# Shaping a minibinder against a Falkowbacteria response regulatory domain

## The starting interface

The starting design is a 66-residue minibinder that lays two helices against a response regulatory domain-containing protein from Candidatus Falkowbacteria. All structures here are computed, and every gain or loss in binding is a model's judgment of the interface, with nothing measured.

Target: MKEKKKANVLLVDSDKISLMYYGEILKNYFTNIYKTENGQSAKGIISQLEDKQACFDLAIIYNKLDDMPGQEICQLVRAKNQKAKIITVTTNPFSYKIANARAEGFDNYLLKPVTVQKFLEVIRD

Starting binder: MTKKQRRKIRVRGYIAYAEGKITRLKKAIKDMEEDGDADPAEIAEHKAQLIPWQRILAKNKIELAQ

Modelled complex:
Amino acid sequence: MKEKKKANVLLVDSDKISLMYYGEILKNYFTNIYKTENGQSAKGIISQLEDKQACFDLAIIYNKLDDMPGQEICQLVRAKNQKAKIITVTTNPFSYKIANARAEGFDNYLLKPVTVQKFLEVIRD
Amino acid sequence: MTKKQRRKIRVRGYIAYAEGKITRLKKAIKDMEEDGDADPAEIAEHKAQLIPWQRILAKNKIELAQ
Repeated sequence: MKEKKKANVLLVDSDKISLMYYGEILKNYFTNIYKTENGQSAKGIISQLEDKQACFDLAIIYNKLDDMPGQEICQLVRAKNQKAKIITVTTNPFSYKIANARAEGFDNYLLKPVTVQKFLEVIRD
Repeated sequence: MTKKQRRKIRVRGYIAYAEGKITRLKKAIKDMEEDGDADPAEIAEHKAQLIPWQRILAKNKIELAQ
């Protein structure tokens, strides 16, 4: 991908290092990246975009946020954009699979630690 | 401790974390390149990871100086 897409991207994870890492990977590809550390703040950002008649096209959401399940934010993003690509992040390599992600409304999942290759594969998919 | 002092402690932590990542990535790349049998895709992945960590390091060093 040689040029950045004009898309709104939401990153939700309580780990600031993870947010920085995803953000620096995504900067090469997207122009509008919103980073937040919890579900309540994510709801606020979604509402702010809605006030501007905009929505998220891509979301990367940790599945177990401190204040609510990541699934709740997924539902809000999907409600505003049925075509959004919504990816969850998990630390559990053996019990969390694509079927779990799709049952919760996500399109796919990533396992921490996230490699650049896997991140880009999932986002392009 | 002041708000500025707390911020600088956090930023130093991010710098140290990024430096550790960069050091380990560079060592792994060097070891794989010297091996001759290493998978080129694995070398490329490690090199791709250097870029975001180097950016994180640079940004936090600027932040620390403020």

Binder helix 1 rests Y14 and Y17 on target I17. Helix 2 runs P52, W53 and I56 along a largely hydrophobic patch formed by target I17, M20, Y21 and I25. Polar contacts flank it: binder E45 hydrogen bonds to the backbone of target V116 and Q117, and binder K59 forms a salt bridge with target E24.

Every change is made in the binder, and each variant is built on and compared with the running best.

## Along helix 2

What follows from E45D/K59Q? E45 packs on target T115 and V116 beside its backbone hydrogen bonds, while K59 pairs with target E24, close to the like-charged K27.

Prediction: The variant is far less likely to bind, by the model, which cannot place it with confidence. Glutamine cannot form the salt bridge, a plausible cost, but the shortened acid is not tested separately.

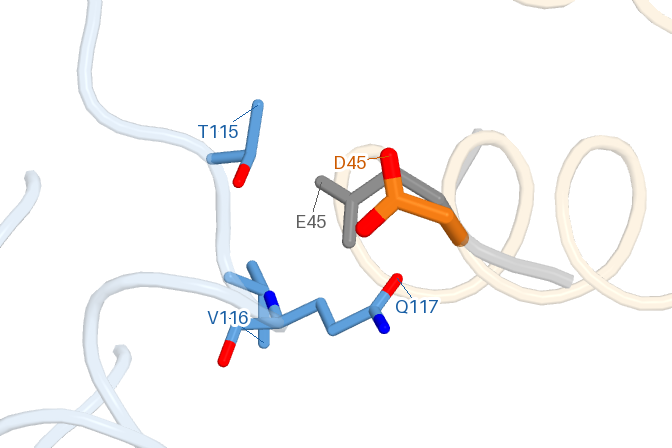
E45D overlaid on the earlier pose beside target T115, V116 and Q117, with the old side chain gray, the new one orange and target residues blue. The close-ups each come from a single predicted structure, whose polar contacts are dashed; the description keeps to bonds found in a majority of the models.

How about the same shorter acid in E45D/P52I? P52 sits mid-helix against target Y21, E24 and I25.

Prediction: Predicted affinity increases greatly, and E45D/P52I becomes the running best. D45 and I52 keep their predecessors' contacts, while binder R55 loses its hydrogen bonds to target E24 and N28 and its packing on E24. The contacts do not explain the gain. Replacing proline may steady the helix by restoring a backbone NH, though credit belongs to the pair.

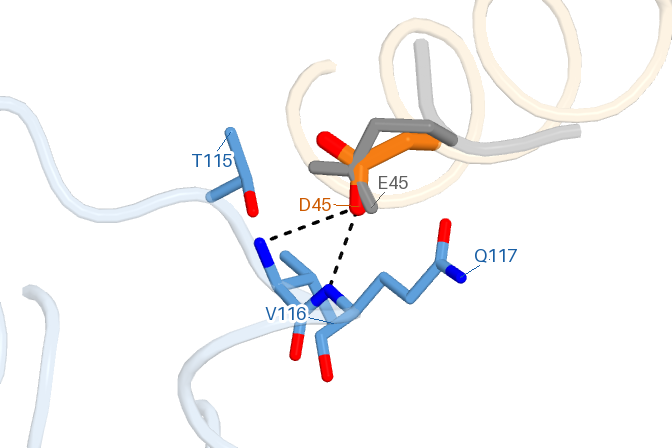
E45D beside target T115, V116 and Q117.

What does Q49R/I56Q do? Q49 only grazes target Y21, T115 and V116, whereas I56 now packs on target M20 and E24.

Prediction: Predicted binding is sharply reduced, and no reliable pose emerges. Glutamine probably suits the nonpolar M20 poorly, and arginine may be crowded at 49.

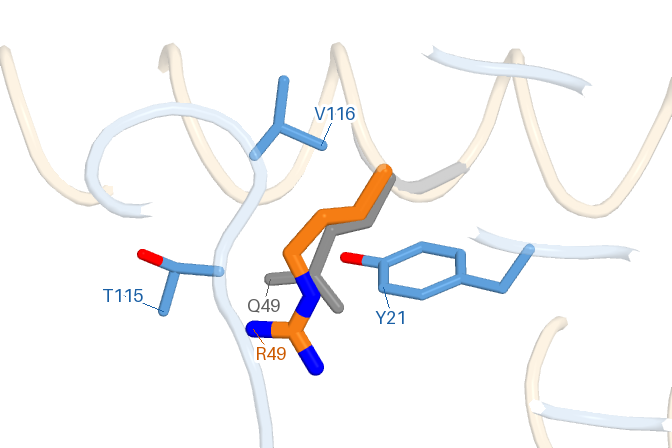
Q49R overlaid on the earlier pose beside target Y21, T115 and V116.

## Helix 1 and the patch around target I17

Can other rings serve, as in Y14F/Y17W? Y14 lies on target K16, I17 and M20, and Y17 on target I17.

Prediction: This variant scores far below the running best in the model. F14 keeps I17 and M20 but leaves K16, W17 stays on I17, and binder R55 regains packing on target E24. The missing hydroxyls or the bulkier indole could be responsible.

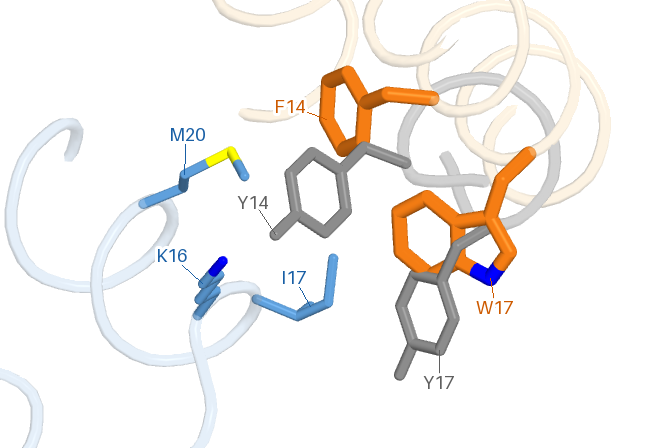
Y14F and Y17W with target K16, I17 and M20.

What about Y14F/K59P? Y14 again gives up its hydroxyl, and the lysine being replaced pairs with target E24.

Prediction: Predicted affinity is much lower. F14 retains all of the tyrosine's packing this time, but P59 makes no lasting target contact and binder D45 slips off target V116. Proline removes the salt bridge and probably distorts helix 2, although F14 may also contribute.

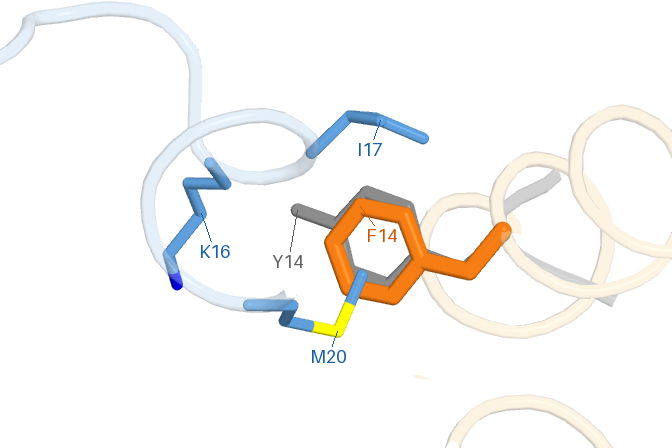
Y14F with target K16, I17 and M20.

## The stretch facing target T115 to Q117

How do neutral amides fare in D45N/R55N? D45 packs on target T115 and V116 and bonds to the backbone of V116 and Q117. R55 just brushes target E24 and N28.

Prediction: Predicted affinity decreases steeply. N45 keeps the backbone hydrogen bonds but loses its packing on V116, and N55 packs on and hydrogen bonds to E24. A charged carboxylate usually accepts bonds from backbone NH groups more strongly than an amide does, so similar contacts may be worth less.

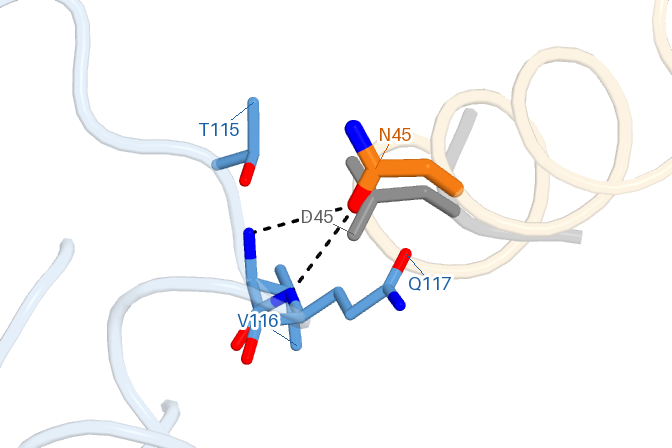
D45N beside target T115, V116 and Q117.

Does nonpolar bulk suit this spot, with D45L/A48M? Both D45 and A48 touch target V116, and D45 also bonds to its backbone.

Prediction: By the model, binding is far less likely, and the binder's position becomes uncertain. Leucine's side chain cannot hydrogen bond, and methionine may not fit where alanine does.

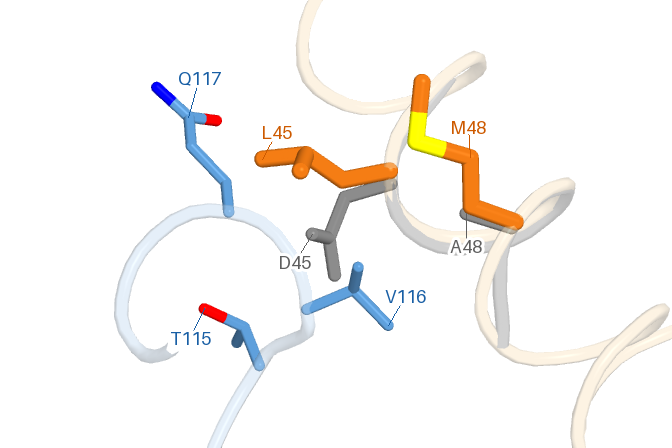
D45L and A48M overlaid on the earlier pose beside target T115, V116 and Q117.

What happens with A41L/I56S? A41 lies at the fringe, hardly reaching target Q117, while I56 rests on target M20 and E24.

Prediction: The model scores it far below the running best and settles on no dependable arrangement. As with glutamine, a polar residue at 56 probably forfeits hydrophobic packing, but the effect of L41 is unresolved.

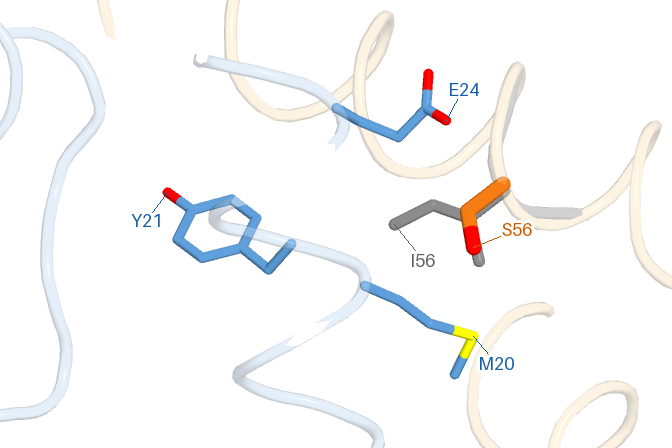
I56S overlaid on the earlier pose beside target M20, Y21 and E24.

## The stretch facing target M20 and E24

How much does R55I/N60T matter? R55 only skims target E24 and N28, and N60 skims target M20.

Prediction: Predicted binding is greatly reduced. I55 and T60 remain marginal against E24 and M20, so contacts offer little explanation. Both are beta-branched, which may make the helix less stable.

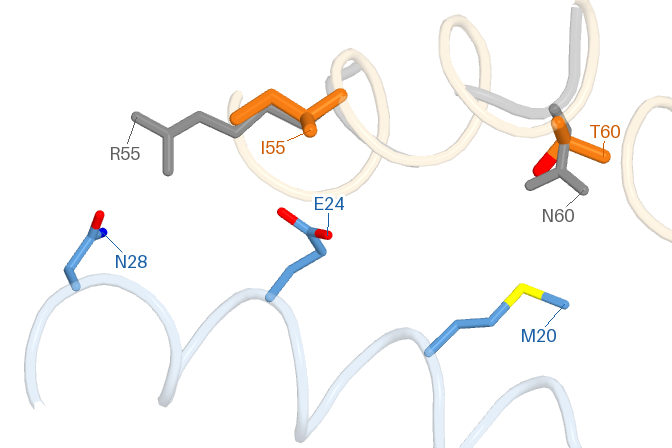
R55I and N60T with target M20, E24 and N28.

And R55F/I56V? It puts a ring in place of the arginine near target E24 and N28, and trims the isoleucine lying on target M20 and E24.

Prediction: Predicted affinity is far lower. F55 packs on E24 and V56 keeps the isoleucine's partners. Binder D45 shifts its packing from target V116 to Q117, and binder Q49 meets V116. Valine may fill the space less well, and a phenyl ring offers the acidic E24 no compensating charge.

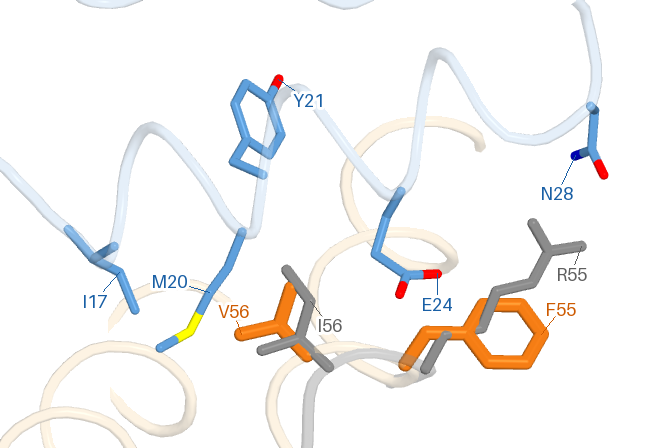
I56V and R55F with target I17, M20, Y21, E24 and N28.

Where does W53F/N60L lead? W53 packs on target I17 and Y21, and N60 is at the edge of target M20.

Prediction: Predicted binding is improved, and W53F/N60L joins the running best. F53 keeps the tryptophan's partners, L60 packs on M20, and binder Q49 and I56 settle on target Y21. Binder Y14, A48 and I52 release target M20, V116 and I25 respectively, and binder R55 nears the like-charged target K27. Leucine suits methionine's nonpolar surface, and the smaller ring may let the helix seat better, but their shares cannot be separated.

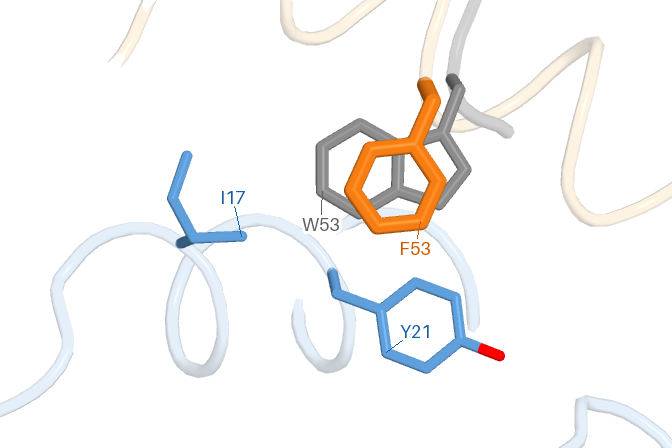
W53F with target I17 and Y21.

## Both helices around the hydrophobic patch

What comes of smaller side chains in Y14V/Q49N? Y14 now covers target K16 and I17, and Q49 leans on target Y21.

Prediction: Predicted affinity decreases markedly. V14 keeps the same partners, and N49 hydrogen bonds to Y21. Binder R10 gains a salt bridge with target E37, while binder I52 and I56 reach target I25 and I17. However, binder D45 loses its packing on target T115 and V116 and its bond to the V116 backbone. That loosening may outweigh the additions.

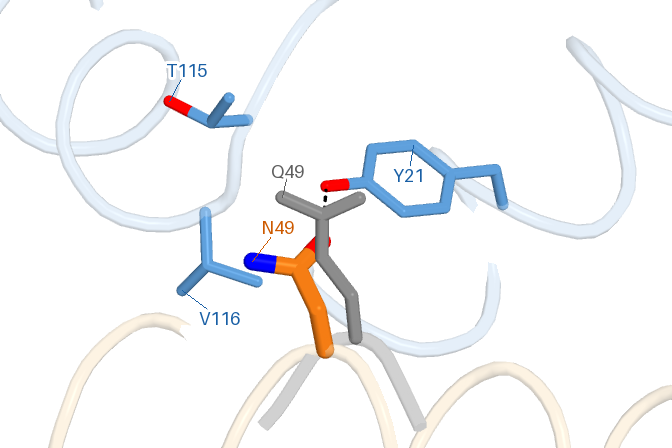
Q49N with target Y21, T115 and V116.

What about Y14W/L60K? It enlarges the ring on target K16 and I17, and puts a charge where leucine meets target M20.

Prediction: The variant is much less likely to bind, by the model, and its placement is unreliable. Lysine is probably a poorer partner for M20, and tryptophan may crowd helix 1's contact.

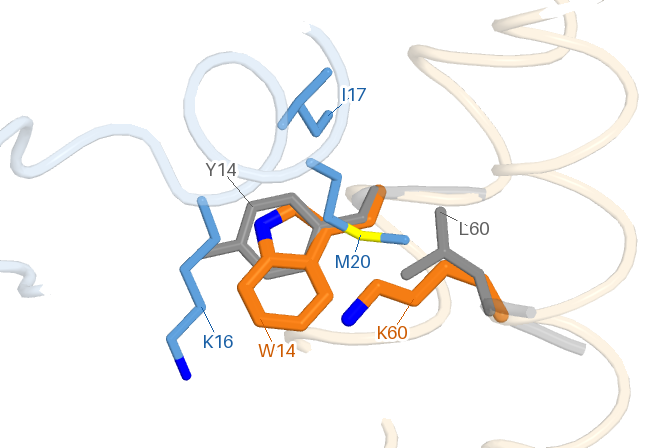
Y14W and L60K with target K16, I17 and M20.

How does the interface respond to D45P/I52S? D45 holds the backbone of target V116 and Q117, and I52 packs on target Y21 and E24.

Prediction: Predicted binding is heavily reduced, with no trustworthy pose. Proline cannot reproduce the acid's hydrogen bonds, and serine offers Y21 little nonpolar surface, so either change could account for it.

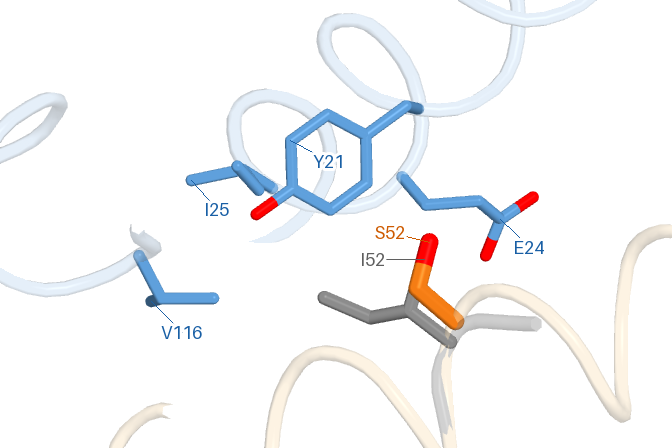
I52S overlaid on the earlier pose beside target Y21, E24, I25 and V116.

What does the conservative pair D45E/L60M do? It lengthens the acid at target T115 to Q117 and replaces the leucine on target M20.

Prediction: It scores below the running best in the model. E45 and M60 keep the same contacts, which leaves the cause open. Both are more flexible than their predecessors and may cost more to hold in place.

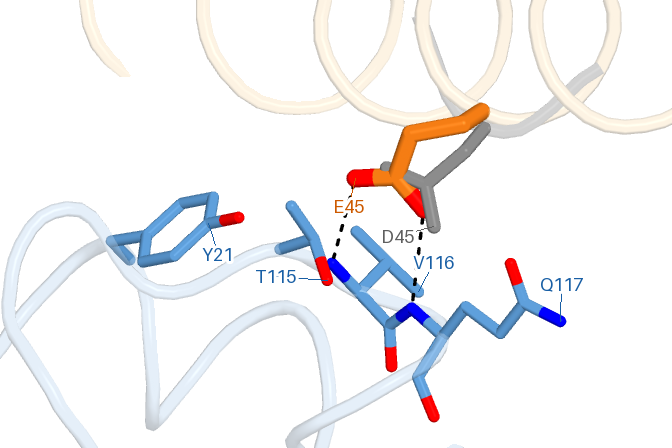
D45E with target Y21, T115, V116 and Q117.

And Y17W/L60V? Y17 packs on target I17, and L60 on target M20.

Prediction: Predicted affinity is substantially lower. W17 and V60 keep those partners, but binder F53 loses target I17. The larger indole may displace F53, or the shorter valine may cover M20 less fully.

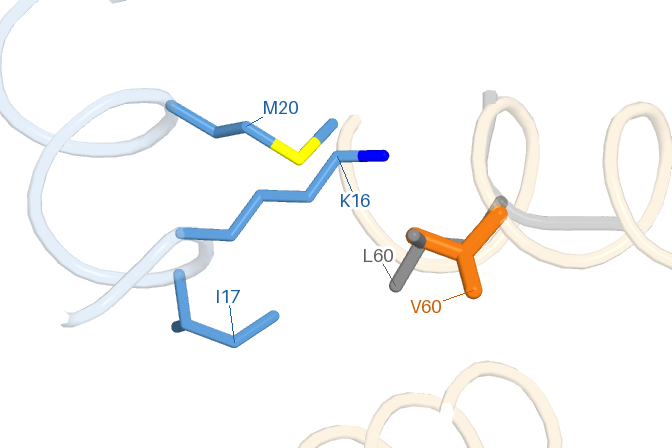
L60V with target K16, I17 and M20.

What is the effect of D45E/I52V? The acid bonded to target V116 and Q117 grows, while the residue on target Y21 and E24 shrinks.

Prediction: Predicted binding is essentially unchanged, and the running best stays. E45 keeps the aspartate's contacts, and V52 holds Y21 but not E24. Binder A48 and K59 gain packing on target V116 and E24, perhaps compensating. Since glutamate is tolerated here, M60 becomes the likelier cause of the predicted decline with D45E/L60M.

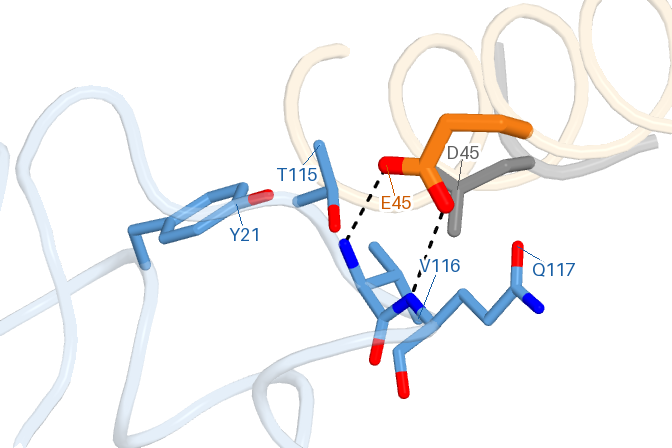
D45E beside target Y21, T115, V116 and Q117.

What happens when Y14R/Y17R puts charges on helix 1? Both tyrosines touch target I17, and Y14 also touches target K16.

Prediction: Predicted affinity is about level, so neither change is kept. Both arginines preserve the packing, presumably through their long aliphatic stems. R17 adds a salt bridge with target D15, which may offset R14's closeness to the positive K16.

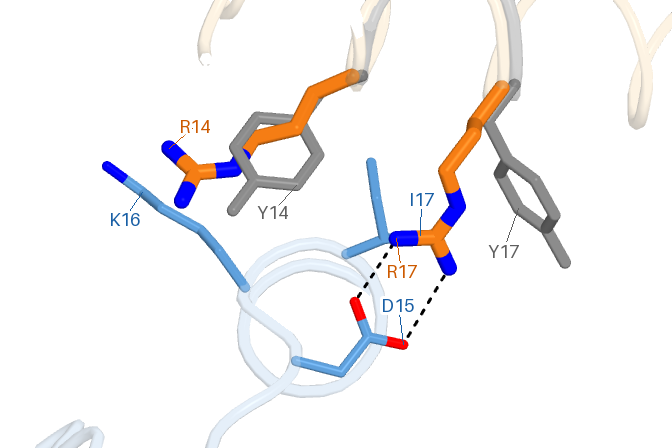
Y14R and Y17R with target D15, K16 and I17.

## What the target wants from a binder

The best design overall carries E45D/P52I/W53F/N60L. Its modelled interface is confident, and its predicted affinity is far higher than that of the start.

Final binder: MTKKQRRKIRVRGYIAYAEGKITRLKKAIKDMEEDGDADPAEIADHKAQLIIFQRILAKLKIELAQ

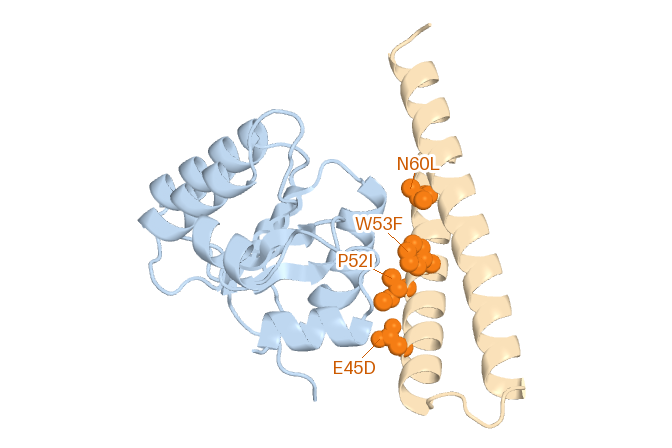
The final complex, with the target pale blue, the binder pale orange and the side chains that differ from the start as orange spheres.

Because the changes come in pairs, preferences at single positions are inferences. The predictions favor a hydrophobic stripe on binder helix 2: isoleucine or perhaps valine at 52 against target Y21, F53 on target I17 and Y21, I56 on target M20 and Y21, and L60 on target M20. Binder Q49 borders the stripe at target Y21.

They also favor charges at its ends: an acid at binder 45 for the backbone of target V116 and Q117, and binder K59 for target E24. In the final model, binder E63 pairs with target K16 as well. Binder R55 seems worth keeping near target E24, since every variant replacing it has much lower predicted affinity.

On binder helix 1, the predictions favor long side chains with polar tips at 14 and 17, either both tyrosines or both arginines, lying across target I17.

They disfavor polar residues in the stripe, a neutral residue at 45, proline within helix 2 and tryptophan on helix 1. An added hydrogen bond or salt bridge does not by itself raise predicted affinity, particularly when the acid at 45 loses part of its hold.